# Side-chain changes in a nanobody against holo-[acyl-carrier-protein] synthase

A helical alanine marks the spot where all three CDRs of the starting nanobody meet its target, holo-[acyl-carrier-protein] synthase from Alphaproteobacteria. All structures and outcomes here are computational predictions, untested by experiment.

Target sequence: MIIGIGTDLCDIRRIEKTLARHGERFVQRVFTPTEQKLAERRRNRAATYAKRFAAKEACAKALGTGFRQGVFFRDLGVVNLPSGKPTLTLTGGAAVRLAALTPPGHVAKIDLALTDDWPLAQAFVIISAEPM

Starting nanobody: QVQLVESGGGLVQPGGSLRLSCAASGSVSSIVKVGWYRQAPGEQRESVASMLLDGFITYADSVKGRFTISRDNAKNTVALQMNSLKPEDTAVYYCHANALGGSSMPSYWGQGTQVTVSS

Co-folded model of the target and the binder:
């Protein structure tokens, strides 16, 4: 069953401006080392960061907390599977909130979709739980 | 993967006490929730007590004030101290954990330990 859903649109141009003005501080506060490593290797750095920013916003919405109740941007890390499929890994307060939402005897799963079409990046997050 | 092994069940008289223990092994650093569940014959498995990684504890109303959940992170164990036991507490008690597995959070169960409260 679906236990959470979230989406977010992120203007890549806003990310470009933020990176230009406050790049180090913004990047260190919002993104995981893994996300930074990927984004800094890409030609379209701002779009890559924008998709990851949208993913974190969408996930926080799907958790029902936003960035409250101990959920921080760094707790919501986007990684790519070997297939190239993006997914989210949750740590810290985000993992705790997911466990609190998960019914007894269920497995929770997070699914992530990302896209961009300049000037917008979009993320879509579904949290589901199935009986084990 | 996480493996859970319960111990401490047995037969006890009403009003007595038991302490259940659950040893966790495997990917224990990924555990974000631990707890105890019980199932009496012909009934659904029900939550008894749970503890989130941040220390937040929840008890079933039927056990509040009588049961205490605790953990020992150094030994990777979680315990359930059961005091003032009643015949209604007779059940198989299961240790449960949720752990992170990438983009999922599966459940893990122990094999269960029998608790019998009778005269």
């Amino acid at each position: 069953m679906i236990i959470g859903i979230g989406t977010d649109l992120c203007d890549i141009r806003r990310i470009e401006k933020t990176l230009a003005r406050h790049g180090e501080r913004f990047v260190q506060r919002v993104f995981t080392p893994t996300e930074q490593k990927l984004a800094e290797r890409r030609r379209n750095r701002a779009a890559t960061y924008a998709k990851r920013f949208a993913a974190k916003e969408a996930c926080a919405k799907a958790l029902g907390t936003g960035f409250r109740q101990g959920v921080f941007f760094r707790d919501l890390g986007v990684v790519n599977l070997p297939s190239g499929k993006p997914t989210l890994t949750l740590t810290g307060g985000a993992a705790v909130r997911l466990a609190a939402l998960t019914p007894p005897g269920h497995v929770a799963k997070i699914d992530l979709a990302l896209t961009d079409d300049w000037p917008l990046a979009q993320a879509f997050v579904i949290i589901s739980a199935e009986p084990m | 993967q996480v493996q859970l092994v319960e111990s401490g069940g047995g037969l006890v008289q009403p009003g007595g006490s038991l302490r259940l223990s659950c040893a966790a092994s495997g990917s224990v650093s990924s555990i974000v929730k631990v707890g105890w569940y019980r199932q009496a014959p012909g009934e659904q498995r029900e939550s008894v007590a749970s503890m989130l990684l941040d220390g937040f504890i929840t008890y079933a109303d039927s056990v509040k004030g009588r049961f205490t959940i605790s953990r020992d992170n150094a030994k990777n164990t979680v315990a359930l101290q059961m005091n003032s036991l009643k015949p209604e507490d007779t059940a198989v008690y299961y240790c449960h954990a949720n752990a992170l597995g990438g983009s999922s959070m599966p459940s893990y169960w122990g094999q269960g330990t029998q608790v019998t409260v009778s005269s």

Numbering is sequential along each chain and follows no antibody scheme. The alanine is target A99. CDR1 and CDR2 rest on its helix, while CDR3 also runs along the target strand from H106 to I110. Every change is made in the binder, on the running best.

## L to M at position 100, S to I at position 103

In CDR3, L100 packs against target A95, while S103 touches target T87 and forms a backbone hydrogen bond with target I110. Set against the starting design, the variant is predicted to be a much stronger binder.

M100 reaches target L90 and L98 as well as A95, and binder V32 gains contact with A95. I103 still touches T87 but lacks the backbone bond. The longer, flexible methionine plausibly fills a hydrophobic recess, although this pair does not separate the two effects. Both changes are carried forward.

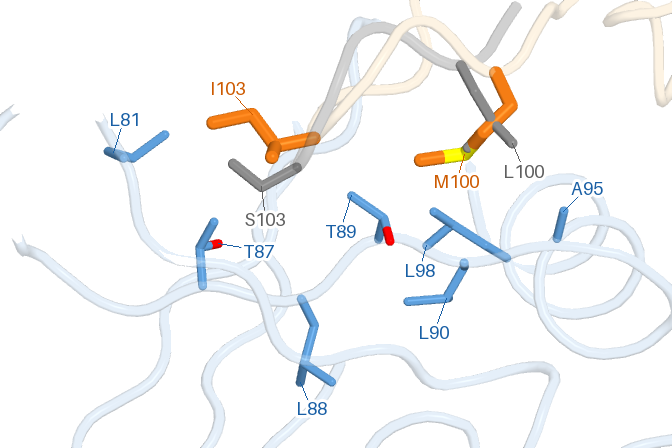
S to I at 103 and L to M at 100 near target T87, L90, A95 and L98, with old side chains gray, new ones orange and target residues blue. In every panel, a dashed line is a polar contact in that particular model; the discussion ignores those that don't recur across predictions.

## K to V at position 33, H to A at 96, M to F at 100, M to E at 105

Binder K33 touches target A99, and binder H96 touches target P104. Binder M100 and M105 share target A95 and L98, and M105 also meets A99 and bonds to the backbone of A108. The variant's predicted grip is far looser than before.

No reliable pose emerges. A glutamate among nonpolar residues is a likely liability, but any of the four changes could contribute.

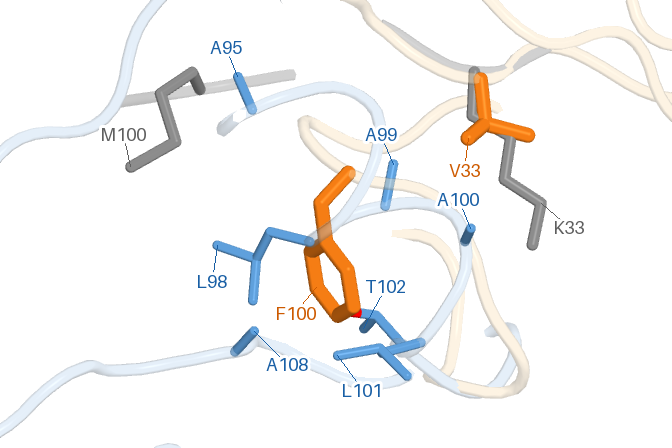
M to F at 100 and K to V at 33, laid onto the earlier pose near target A95, L98 and A99.

## S to R at position 104

Binder S104 only grazes target V107, A108 and K109. Predicted binding shows a large loss relative to the running best.

The variant has no dependable placement. Repulsion from K109 or crowding is conceivable, but the contacts do not establish a cause.

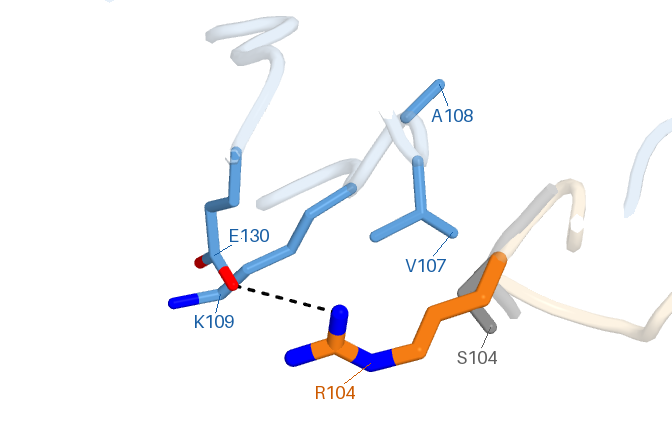
S to R at 104 beside target V107, A108, K109 and E130.

## N to L at position 98, I to S at position 103

Binder N98 lightly brushes target T102 and H106, and binder I103 rests on target T87. Relative to the running best, the pair makes the nanobody a much poorer binder in the prediction.

The pose becomes uncertain. Serine at 103 is compatible with the starting pose, so suspicion falls on the leucine, though it is not isolated here.

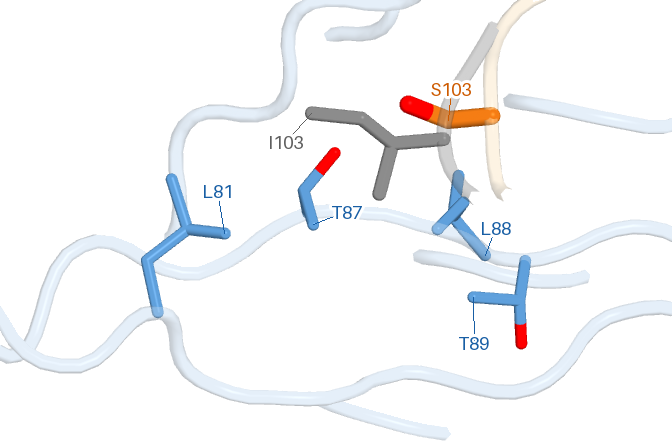
I to S at 103 near target T87, L88 and T89.

## L to V at position 52

L52, in CDR2, lies against V96, A99 and A100 of the target helix. Compared with the running best, the variant is a far weaker predicted binder.

No convincing complex forms. Valine is also hydrophobic but is one carbon smaller, and may cover the helix too poorly.

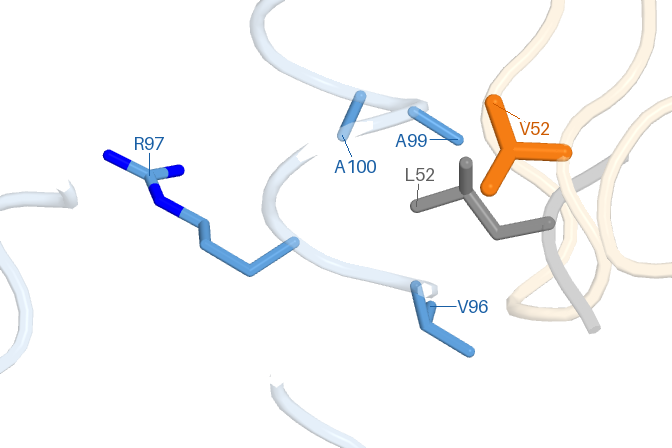
L to V at 52 facing target V96, A99 and A100.

## N to L at position 98, M to L at position 100

Binder N98 sits at the margin of target T102 and H106, while binder M100 contacts target L90, A95 and L98. The modelled grip is much looser than before.

The nanobody finds no settled position, and either leucine could be responsible.

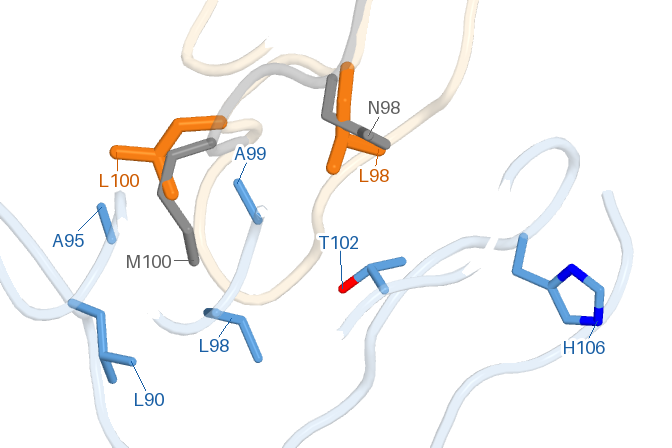
N to L at 98 and M to L at 100 near target L90, A95, L98 and T102.

## M to L at position 100

This change alone returns binder M100, which spans target L90, A95 and L98, to its starting identity. The computed result is a large loss of binding against the running best.

There is no trustworthy pose. The result points to methionine as the source of the first variant's gain, probably because branched leucine reaches less far toward L90 and L98.

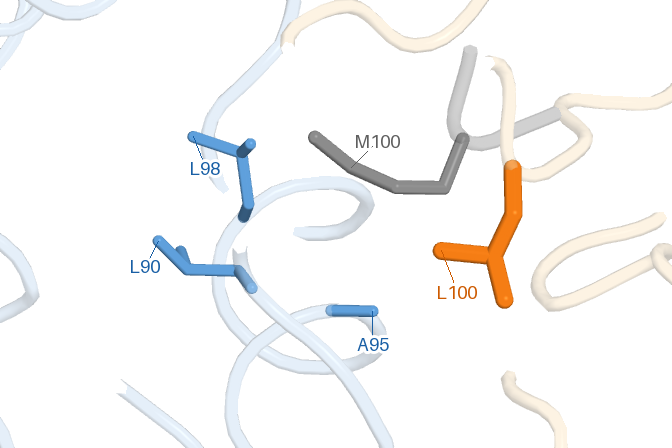
M to L at 100 beside target L90, A95 and L98.

## L to Y at position 52, L to R at 53, M to L at 105, S to L at 107

Binder L52, L53 and M105 all lie on the target helix, with M105 also bonded to the backbone of target A108. Binder S107 hydrogen-bonds to the backbone of target G105 and H106. Together the changes are expected to give a far poorer binder than the running best.

The placement is unreliable. Leucine at 107 has no hydroxyl for hydrogen bonding, and arginine brings charge beside target V96, but the individual effects are unresolved.

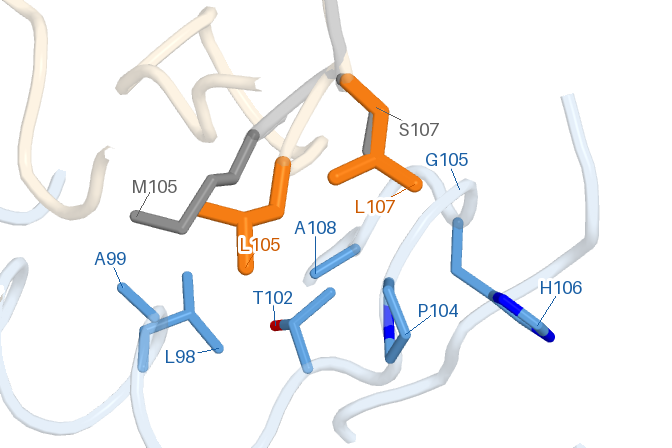
M to L at 105 and S to L at 107, laid onto the earlier pose near target L98, A99, G105 and H106.

## L to I at position 52, D to S at 54, S to R at 104, P to Y at 106

Binder L52 covers target V96, A99 and A100, and binder D54 touches V96 and forms a salt bridge with target R97. In CDR3, S104 skims the target strand, and P106 contacts target V107 and M132. Set against the running best, this variant is a stronger predicted binder.

I52 keeps only V96, and S54 has no stable contact. R104 lies against target V107 and K109, while Y106 takes over the proline's partners. Binder N98 gains target A99. Binder V32 loses A99, M100 loses target L98, and S107 loses its bond to target H106.

The larger CDR3 side chains may cover the strand better, but no single change can be credited. Arginine at 104, costly alone, evidently depends on its context. All four changes are carried forward.

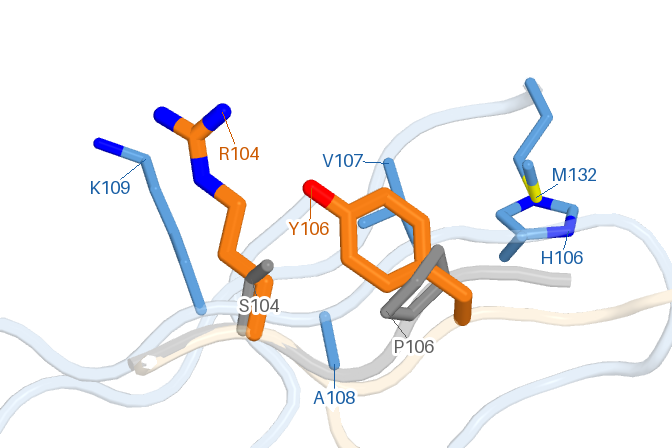
P to Y at 106 and S to R at 104 along target V107, K109 and M132.

## N to L at position 98, M to L at position 100

In the new running best, binder N98 touches target A99 and binder M100 touches target A95. The variant's grip is predicted to be far looser than before.

Again no credible pose appears, so the four newly adopted changes do not make room for this pair.

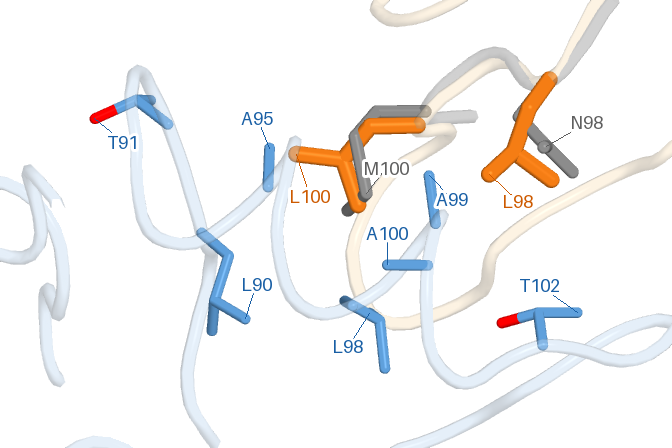
N to L at 98 and M to L at 100, laid onto the earlier pose near target L90, A95, L98 and A99.

## I to S at position 103

Binder I103 packs against target T87. With this change alone, modelled binding shows a gain over the running best.

S103 keeps that contact, adds a hydrogen bond to T87 and restores the backbone bond with target I110. Binder M100 regains target L90 and L98, while binder K33 leaves target A99. A small hydroxyl side chain probably suits the threonine and lets CDR3 settle against the strand. The change is carried forward.

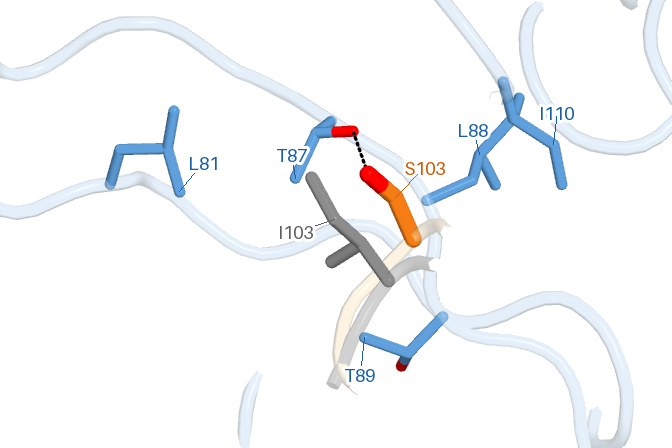
I to S at 103 near target T87 and I110.

## S to D at position 103, S to D at position 107

Binder S103 bonds to target T87 and the backbone of I110, and binder S107 bonds to the backbone of target G105. Relative to the running best, the two aspartates make a much poorer predicted binder.

No pose is well supported. Aspartate cannot donate a side-chain hydrogen bond as serine does, and its charge is costly to bury, which may matter at either position.

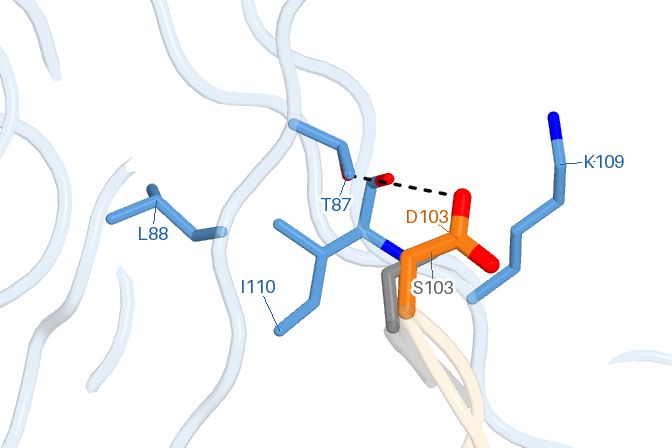
S to D at 103 near target T87, K109 and I110.

## M to F at position 105, S to G at position 107

Binder M105 nestles among target A95, L98, A99 and T102 and bonds to the backbone of A108, while binder S107 holds target G105. The variant is computed to be a far weaker binder than the running best.

Its position on the target is unresolved. A rigid ring may fit poorly in the methionine's space, and glycine removes a hydroxyl while loosening the loop. Neither effect is isolated.

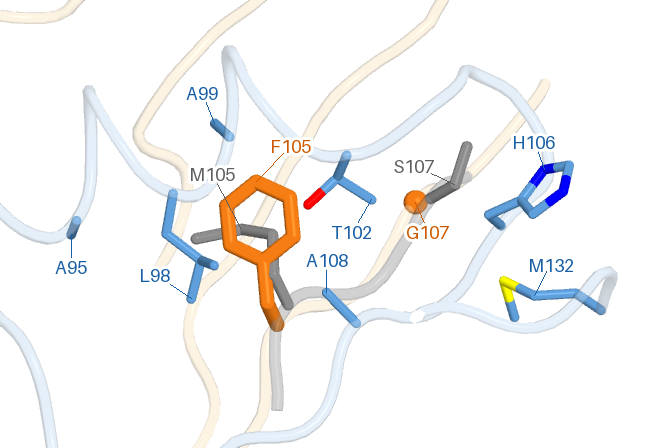
M to F at 105 and S to G at 107, laid onto the earlier pose near target L98, A99, T102 and H106.

## N to L at position 98

Binder N98 rests against target A99. With this single change, the expected grip is much looser than before.

The pose shifts, and the leucine only skims target H106, V107 and M132. Binder V32 gains target A99, binder H96 gains M132, and binder R104 trades the nearby charge of target K109 for a salt bridge with E130. However, binder Y37 loses target P104 and binder M100 loses target L90. Asparagine may help maintain the shape of CDR3, which would fit every variant with leucine here.

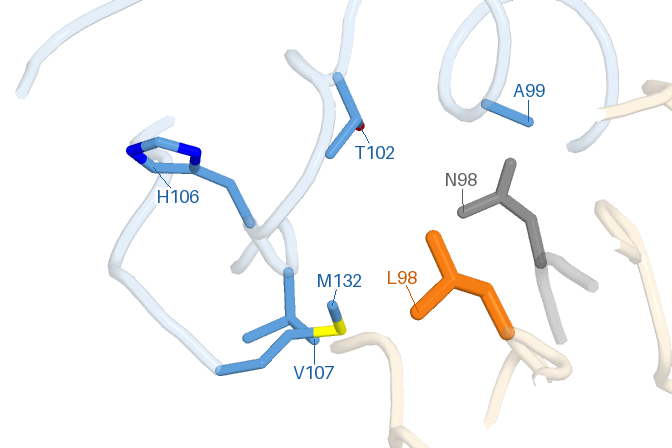
N to L at 98 near target A99, H106, V107 and M132.

## M to L at position 100

Binder M100 now packs against target L90 and L98. For this variant, predicted binding shows a large loss relative to the running best.

The nanobody shifts, leaving leucine in only faint contact with L90, A95 and L98. Binder V32 and M105 both lose target A95. Methionine's reach therefore seems to anchor the neighboring contacts too.

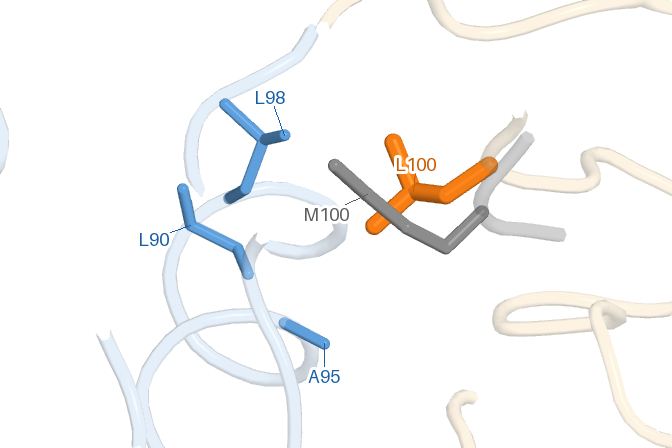
M to L at 100 facing target L90, A95 and L98.

## The final design

The best design overall is the variant with I to S at position 103 alone. It has a confidently modelled interface and is predicted to bind far better than the start, from which it differs by I52, S54, M100, R104 and Y106.

Final sequence: QVQLVESGGGLVQPGGSLRLSCAASGSVSSIVKVGWYRQAPGEQRESVASMILSGFITYADSVKGRFTISRDNAKNTVALQMNSLKPEDTAVYYCHANAMGGSRMYSYWGQGTQVTVSS

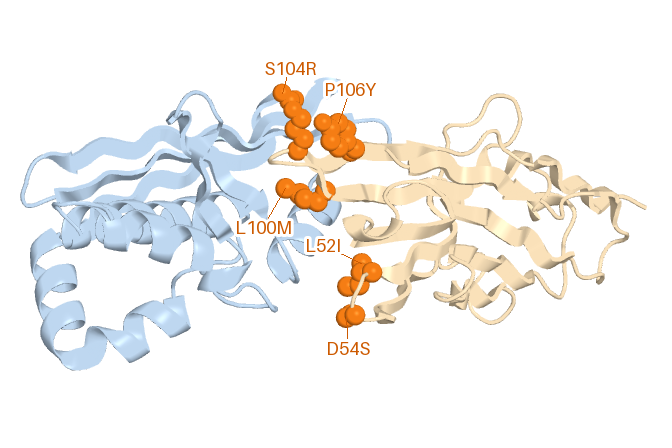
The whole final complex, with the target pale blue, the binder pale orange and side chains that differ from the start as orange spheres.

## What the target wants from a binder

The predictions favor flexible, unbranched hydrophobic side chains against target L90 and the helix face of A95, L98 and A99. Methionine at binder position 100 has the clearest support. Methionine at 105 also appears suited, although it is only ever replaced alongside other changes. Leucine or isoleucine at binder positions 52 and 53 covers target V96.

Along the strand, the predictions favor backbone pairing of binder 103 and 105 with target I110 and A108, and serines at 103 and 107 that hydrogen-bond to target T87 and G105. Binder N98 is best retained, and framework Y37 and W109 rest on target P104. Binder R104 and Y106 cover target V107, but are supported only together with I52 and S54.

The predictions disfavor leucine at binder 98 or 100, valine at 52, arginine at 104 introduced alone and, in the final background, isoleucine at 103. Acidic residues at 103, 105 or 107 and phenylalanine at 100 or 105 are also suspect, though they appear only in combinations.